Side-chain changes in a minibinder against a bacterial IS200-like transposase domain

A tyrosine on a short strand, set between an isoleucine and a pair of asparagines, marked the site on the target, a bacterial transposase IS200-like domain-containing protein. Around that strand lay helices and loops bearing aromatic, aliphatic and basic side chains. The binder was a helical miniprotein of 94 residues. All structures and outcomes described here came from computation, and none was measured in an experiment.

Target sequence: MNRMKQAEHLVLRARLPVLRLRKNKALISHLLFQVSEKFQVKIYNNSLNSNHIHLLVKAPTHKQLHDFLRVLTGQIAQKITGAVRGKKNRFSFWLKPVWRRLVHWGRDFLNLHRYIYQNQLETLGLIAYHPRKRQPPPSRLDLVFFCSGLRTENPLKN

Starting binder sequence: DYVEDVYILAMHALSMQYNISKENLGLFKEVQEAMQELAELLLEGASDEEIRRQARKVAELALELSEKEYEADGKDDPFYKMMIKELRKILRRN

In silico complex, binder last:
């Protein structure tokens, strides 16, 4: 058991492109809030795509991060698929393994934080998709569209 | 560009939406609202002076939020330490 000193970039990939369906989007936002509080996980940024979630996170310990991932992924899968205790699904909801990378504070963190934000804009259709390339700074028009999206999504309660 | 730099830093602060302390929820909403007003000024084609003035207000609020969240976290989180440093730097440019 070790204390976490660095943040981590996690990518959770679902087998089906269902994460942004209205009910599922609301569910995932609610669970991010509840489960992060339970395990004391900081979520520095996130992006929700139809079939994957980016998370930039840190917990006090690696065990807390592990427990956060286990509970979060389990509850998302259970509530979306309607799985019940004791009944086994033929196919897993999540593609394994979770992609993960340590993130160093400073420029690495800030660049990744911007990348995750750009991923969110691409998912909302506000800019053209550019896979894992350096993105230009958002234009003033991109700012207008992003801030309009913030009005429609209340991050504090779902 | 000053406005773009402020936008990026305020975005970093607002991305903590899932972890904002209860006592700082009001300030978080003030940052959101200031960002919305900045966006409206950009859409309306407001003067550069008016846009810069609103951008400075955004940066000041984001700094206050970052400072209060840093204290609420026990002055431990490197994220808030970086935010405070960057926001103070950008406010000195003006």
């Amino acid at each position: 058991m070790n204390r976490m000193k660095q943040a981590e970039h996690l990518v959770l990939r679902a087998r089906l492109p269902v994460l942004r369906l209205r009910k599922n989007k609301a569910l995932i936002s609610h669970l991010l809030f509840q489960v992060s509080e339970k395990f004391q996980v900081k979520i520095y940024n996130n992006s929700l795509n139809s079939n994957h979630i980016h998370l930039l996170v840190k917990a006090p310990t690696h065990k807390q991060l592990h427990d956060f991932l286990r509970v979060l992924t389990g509850q998302i899968a259970q509530k979306i698929t309607g799985a019940v205790r004791g009944k086994k699904n033929r196919f897993s909801f999540w593609l394994k393994p979770v992609w993960r990378r340590l993130v160093h504070w400073g420029r690495d963190f800030l660049n990744l934080h911007r990348y995750i934000y750009q991923n969110q804009l691409e998912t909302l259709g506000l800019i053209a998709y550019h896979p894992r390339k350096r993105q230009p700074p958002p234009s003033r028009l991109d700012l207008v569209f992003f801030c309009s999206g913030l009005r429609t999504e209340n991050p504090l309660k779902n | 560009d000053y406005v773009e730099d402020v936008y990026i830093l305020a975005m970093h602060a607002l991305s903590m939406q899932y972890n904002i302390s209860k006592e700082n929820l009001g300030l978080f909403k003030e940052v959101q609202e200031a960002m919305q007003e900045l966006a409206e000024l950009l859409l309306e084609g407001a003067s550069d002076e008016e846009i810069r003035r609103q951008a400075r207000k955004v940066a000041e609020l984001a700094l206050e939020l970052s400072e209060k969240e840093y204290e609420a976290d026990g002055k431990d989180d490197p994220f808030y330490k970086m935010m405070i440093k960057e926001l103070r730097k950008i406010l000195r440019r003006n």

In the starting model, binder helix 1 ran from target L143 and F146 past H113 to the strand bearing Y44. In the following loop, binder Y18 lay against target F33, and binder N19 hydrogen-bonded to the backbone of the strand. Helix 2 met target R140, L143, V144 and C147, while helix 4 covered target W105 and F109. Binder D73 and D77 formed salt bridges with target K42. Each change below was made in the binder and compared with the best design so far.

The first variant, M16->K, replaced a helix 1 methionine that rested against target Y44. It ranked far worse than the starting design. No reliable binding arrangement was obtained, so the lysine's contacts could not be read. A positive charge may have been poorly suited to a position beside the tyrosine ring and near target K42.

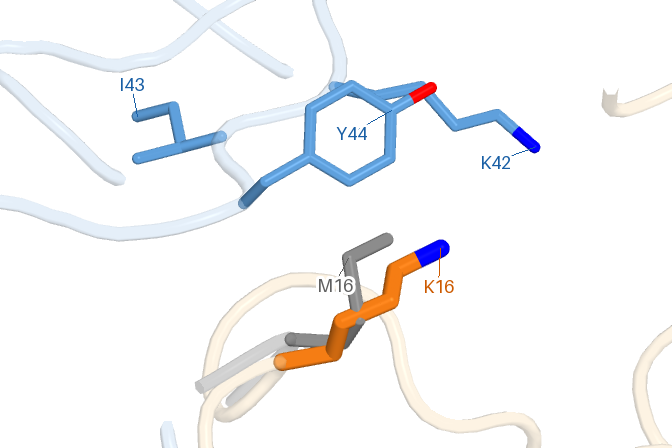
The M16->K change near target K42, I43 and Y44, with the old side chain in gray, the new one in orange and target residues in blue. Dashes in these pictures mark polar contacts in a single prediction; the text follows the consensus of the predictions, so the two can differ.

Y18->W enlarged the loop tyrosine, which hydrogen-bonded to target S29 and lay against L32, F33 and I43. This change was predicted to impair binding, and the binder could not be placed with confidence. Tryptophan is aromatic but bulkier and lacks the hydroxyl, so the patch possibly required a closer match in shape.

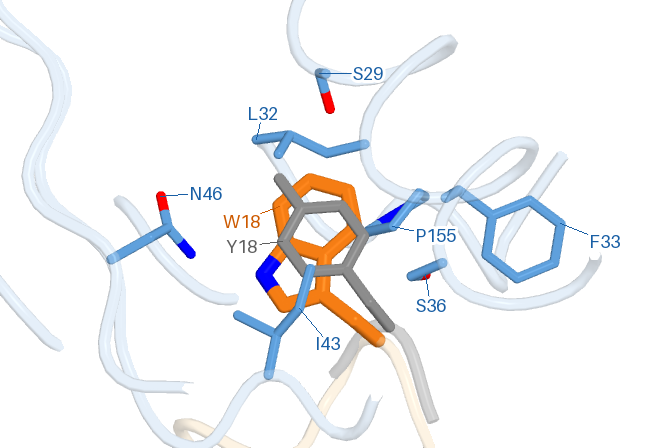
The Y18->W change with target S29, L32, F33 and I43.

H12->G removed a helix 1 side chain that contacted and hydrogen-bonded to target H113. The ranking was essentially unchanged, and the starting design was retained. Glycine only grazed H113, while binder E4 gained contact with target P137 and binder M82 with target L110. These gains may have offset the loss.

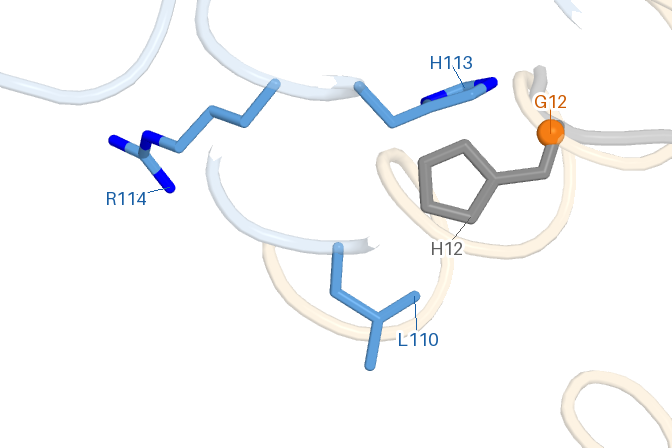
The H12->G change with target L110, H113 and R114.

Binder S15, also in helix 1, touched target N45 and hydrogen-bonded to it. With S15->R, predicted binding stayed about the same, and the serine was kept. Arginine preserved the N45 bond, added one to the backbone of target N46, and reached target H113 and F146. Elsewhere, binder M82 gained target L110 and binder Q36 lost its packing against target R151. The cost of immobilizing a long, charged side chain may have cancelled the value of its reach.

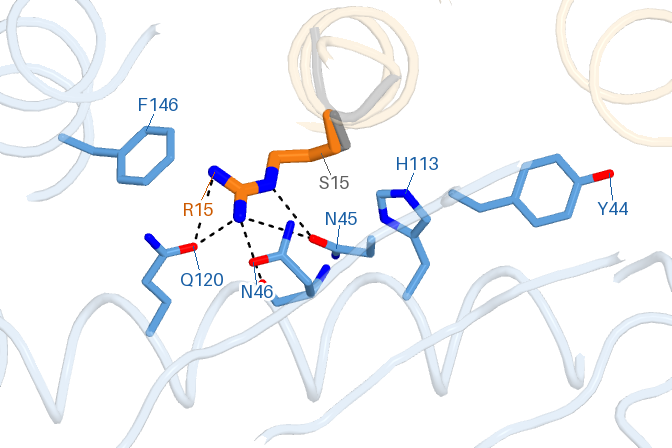
The S15->R change with target N45, N46, H113 and F146.

In helix 4, M82->I altered a residue that covered target W105, G106 and F109. The variant ranked level with the starting design and was not adopted. Isoleucine kept W105 but exchanged G106 and F109 for L110, and binder Y7 picked up target C147. This nonpolar surface apparently accommodated either a flexible or a branched hydrophobic side chain.

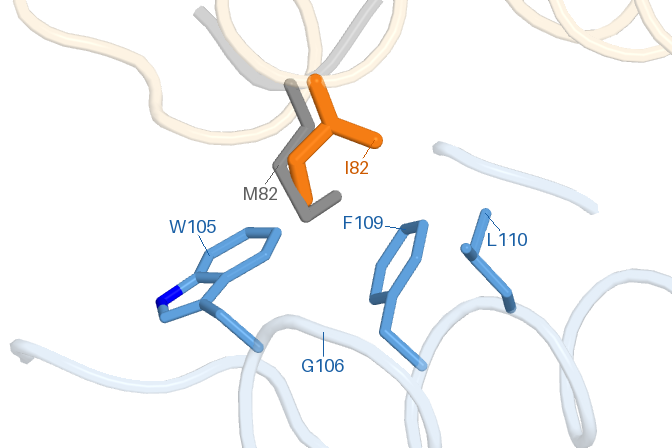
The M82->I change with target W105, G106, F109 and L110.

Y18->Q put a polar amide in place of the ring that sat against target S29, L32, F33 and I43. It ranked far worse, and the model gave no dependable placement of the binder. Glutamine can form hydrogen bonds but offers little nonpolar surface. Together with the milder setback from tryptophan, this suggested that the patch favored an aromatic ring of about tyrosine's size.

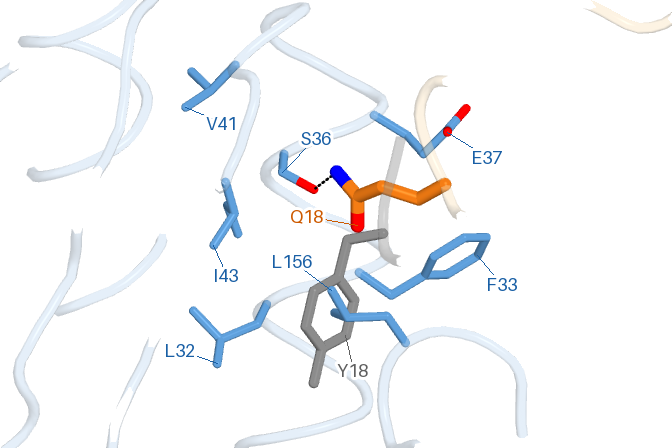
The Y18->Q change with target L32, F33, V41 and I43.

Y7->F took the hydroxyl from a helix 1 tyrosine that leaned on target L143. The change was predicted to improve binding, and this variant became the best design so far. Phenylalanine kept the L143 contact, although binder Q36 lost its hydrogen bond and packing with target R151. No added contact accounted for the gain. One plausible reason was that the hydroxyl had been costly to bury in largely nonpolar surroundings.

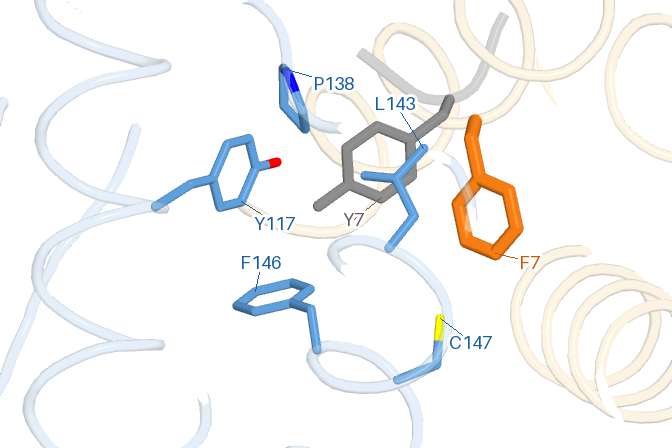
The Y7->F change with target Y117, P138, L143, F146 and C147.

On the F7 background, Q17->L replaced a helix 1 glutamine that only brushed target N46 and N154. The variant ranked worse, even though leucine made contact with target P155. A polar side chain may have been better suited to the neighboring asparagines, and the new nonpolar contact evidently did not compensate.

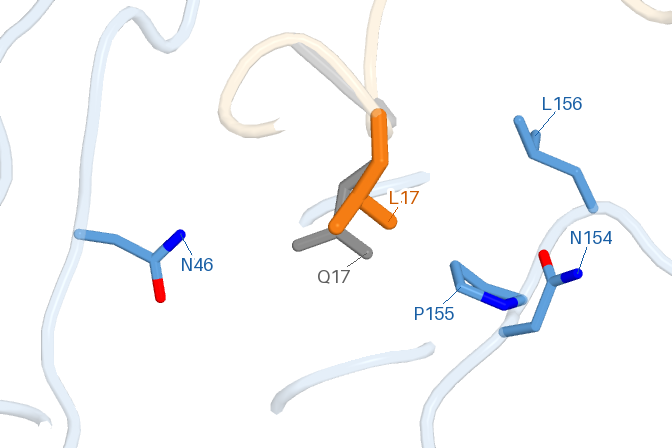
The Q17->L change with target N46, N154, P155 and L156.

L14->I changed the branching of a helix 1 residue that had no persistent contact with the target. The predicted effect was neutral, so leucine remained. Isoleucine reached target F146 and L150, and binder Q36 met target C147. Isoleucine's lower preference for helices may have counterbalanced the extra packing.

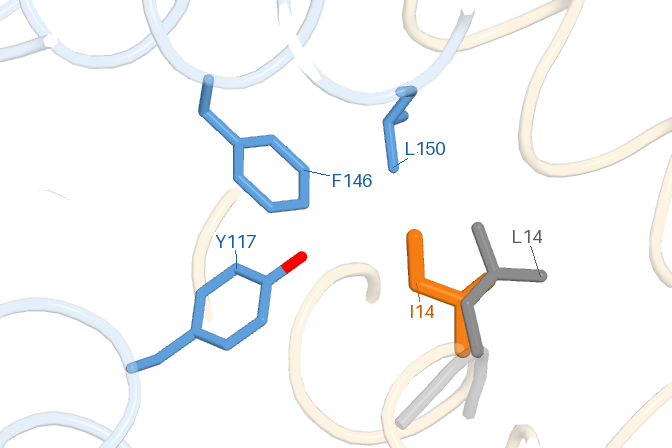
The L14->I change with target Y117, F146 and L150.

H12->G, which removed the histidine that had bonded to target H113 in the starting model, was next applied to the design carrying F7. Here it ranked worse. The binder shifted, and glycine lay only at the fringe of target Y44 and H113, while binder Q36 gained target R151 and binder E86 gained target L110. Glycine both removes side-chain contacts and loosens a helix, a cost that seemed to be absorbed in one background but not in the other.

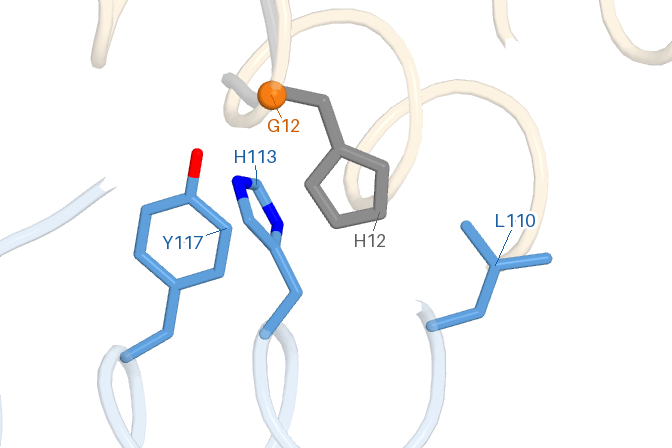
The H12->G change in the design carrying F7, with target L110, H113 and Y117.

Q32->N shortened a binder glutamine in helix 2 that made no lasting contact with the target. The model predicted impaired binding. Asparagine was likewise out of contact, but binder S15 lost hydrogen bonds to the backbone of target Y44 and to target H113. Binder M11 gained target L150, and binder Q36 gained target R151. The effect was presumably indirect, perhaps because asparagine supports a helix less well than glutamine.

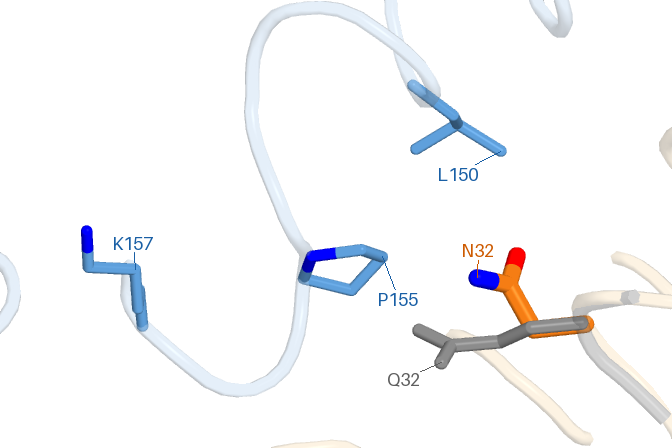
The binder Q32->N change with target L150, P155 and K157.

Near the start of helix 1, E4->A trimmed a glutamate that only skirted target P138, S139 and R140. The ranking hardly moved, and the change was not kept. Alanine made marginal contact with target L143. The glutamate had formed no steady salt bridge with R140, so there was probably little to lose.

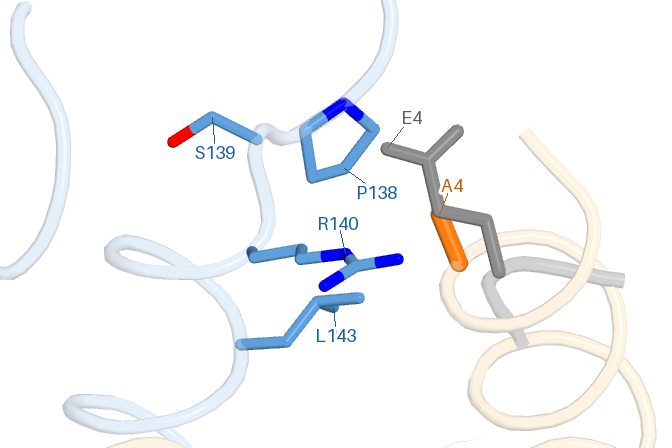
The E4->A change with target P138, S139, R140 and L143.

E33->K reversed the charge of a binder residue in helix 2 that did not engage the target. This variant ranked alongside the best design so far without replacing it. Lysine also stayed clear of the target, although binder M35 gained contact with target C147. Both residues favor helices, and the sign of the charge seemed unimportant here.

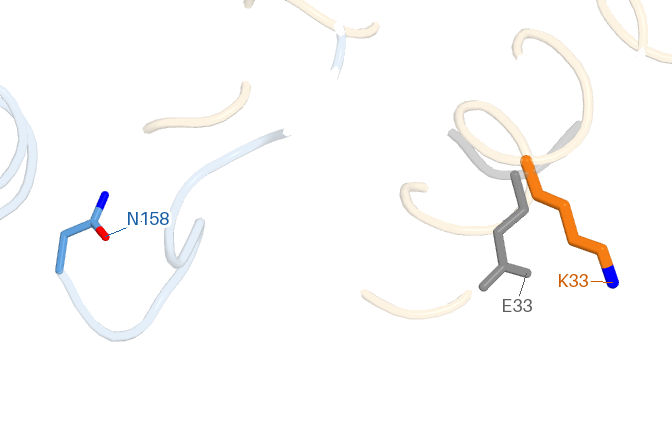
The binder E33->K change with target N158.

A55->V enlarged an alanine in helix 3 that lay away from the interface. It ranked far better and became the best design so far, with F7 retained. Valine did not contact the target either, but the binder settled into a different position. Binder Y2 now hydrogen-bonded to target R140, and binder V3 nestled against target P138 and L143. In exchange, binder M11 left target Y117 and F146, and binder H12 no longer rested on target H113. The larger side chain may have adjusted the packing of the binder's own helices, bringing the start of helix 1 onto the target.

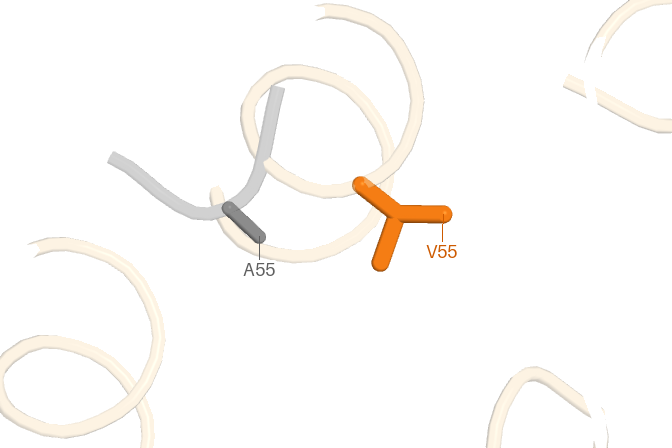
The A55->V change, with no target residue close enough to be drawn.

With F7 and V55 in place, E86->M replaced a helix 4 glutamate that touched target L110. Predicted binding was little affected, and the glutamate stayed. Methionine held the L110 contact and extended to target G106. The nonpolar stem of glutamate may already have supplied most of the useful packing.

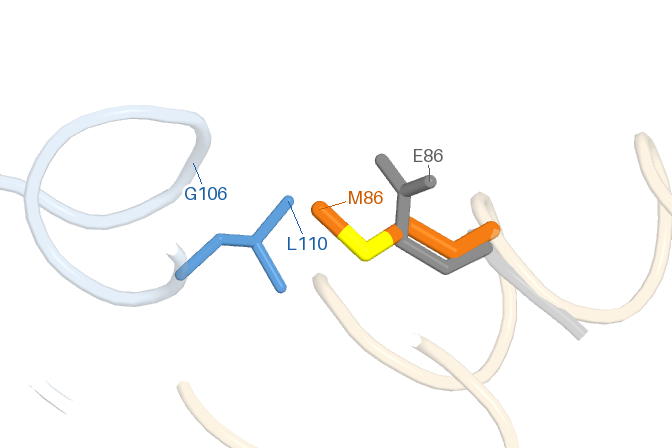
The E86->M change with target G106 and L110.

F7->W enlarged the ring that, in the repositioned binder, lay among target R114, P138, L143 and F146. The two designs ranked about equally, so phenylalanine was retained. Tryptophan kept R114 and F146 but traded P138 and L143 for Y117. Unlike binder position 18, this position appeared to have room for a larger ring, provided it could find other surface to cover.

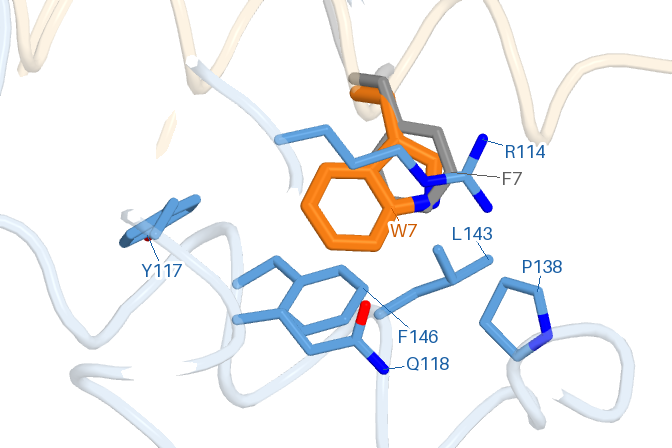
The F7->W change with target R114, Y117, P138, L143 and F146.

By this stage binder E4 formed a salt bridge with target R114, and E4->R reversed its charge. No appreciable difference in rank resulted, and the change was set aside. Arginine merely grazed target L110, the salt bridge was gone, and binder F7 lost target L143. As with alanine earlier, this suggested that position 4 contributed little, possibly because water weakened an ion pair at the rim.

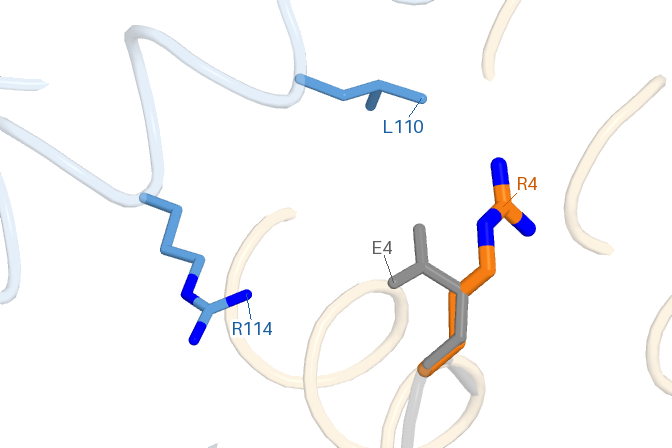
The E4->R change with target L110 and R114.

S21->A removed the hydroxyl from a serine in the loop after helix 1, which had no stable contact with the target. The variant ranked far worse. Alanine made no such contact either, but the binder moved, losing the bond from its Y2 to target R140 and the contacts of its V3 with target P138 and L143. Instead, binder V3 met target R140, F7 met target C147, and M11 returned to target Y117. Serine often caps the start of a helix, and here it may have braced the turn into helix 2 and so helped to orient helix 1.

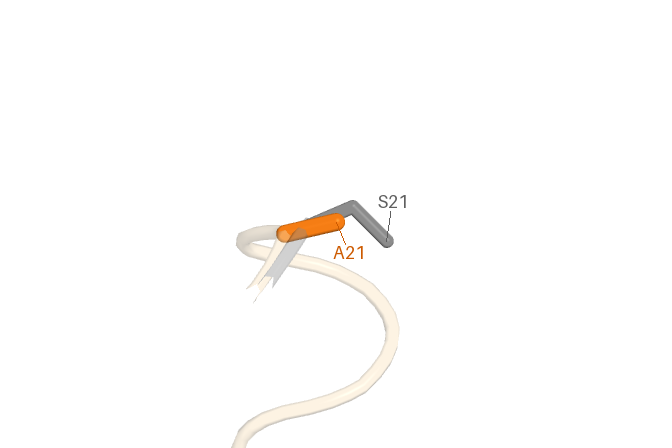
The S21->A change, with no target residue close enough to be drawn.

The best design overall carried Y7->F and A55->V. It ranked far better than the starting design, and its interface was predicted with confidence.

Final binder sequence: DYVEDVFILAMHALSMQYNISKENLGLFKEVQEAMQELAELLLEGASDEEIRRQVRKVAELALELSEKEYEADGKDDPFYKMMIKELRKILRRN

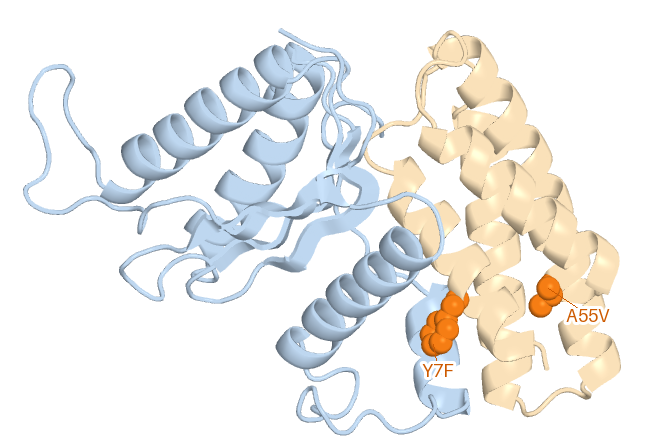
The final complex, with the target in pale blue, the binder in pale orange and the side chains that differ from the start as orange spheres.

For this target, the predictions favored a nonpolar face on helix 1. Phenylalanine or tryptophan suited binder position 7 beside target R114 and F146, supported in the final model by binder V3 and V6 on target L143 and by M11 and L14 on target H113. Binder position 18 favored tyrosine against target F33 and I43, and position 82 accepted methionine or isoleucine beside target W105. Other modelled contacts were not tested by substitution: binder F79 on target Y44, W105 and F109, binder M35 and L38 on target C147, and binder L42 on target R140 and L143. The polar contacts included hydrogen bonds from binder S15 and N19 to the backbone of the target strand, one from binder Y2 to target R140, and salt bridges from binder D73 and D77 to target K42.

Away from the interface, the predictions favored valine at binder position 55 and serine at 21, probably for their effect on the binder's shape. They disfavored lysine at 16, leucine at 17, tryptophan or glutamine at 18, asparagine at 32, alanine at 21 and, once F7 was present, glycine at 12. Additional contacts from positions 14, 15 or 86 brought no predicted benefit.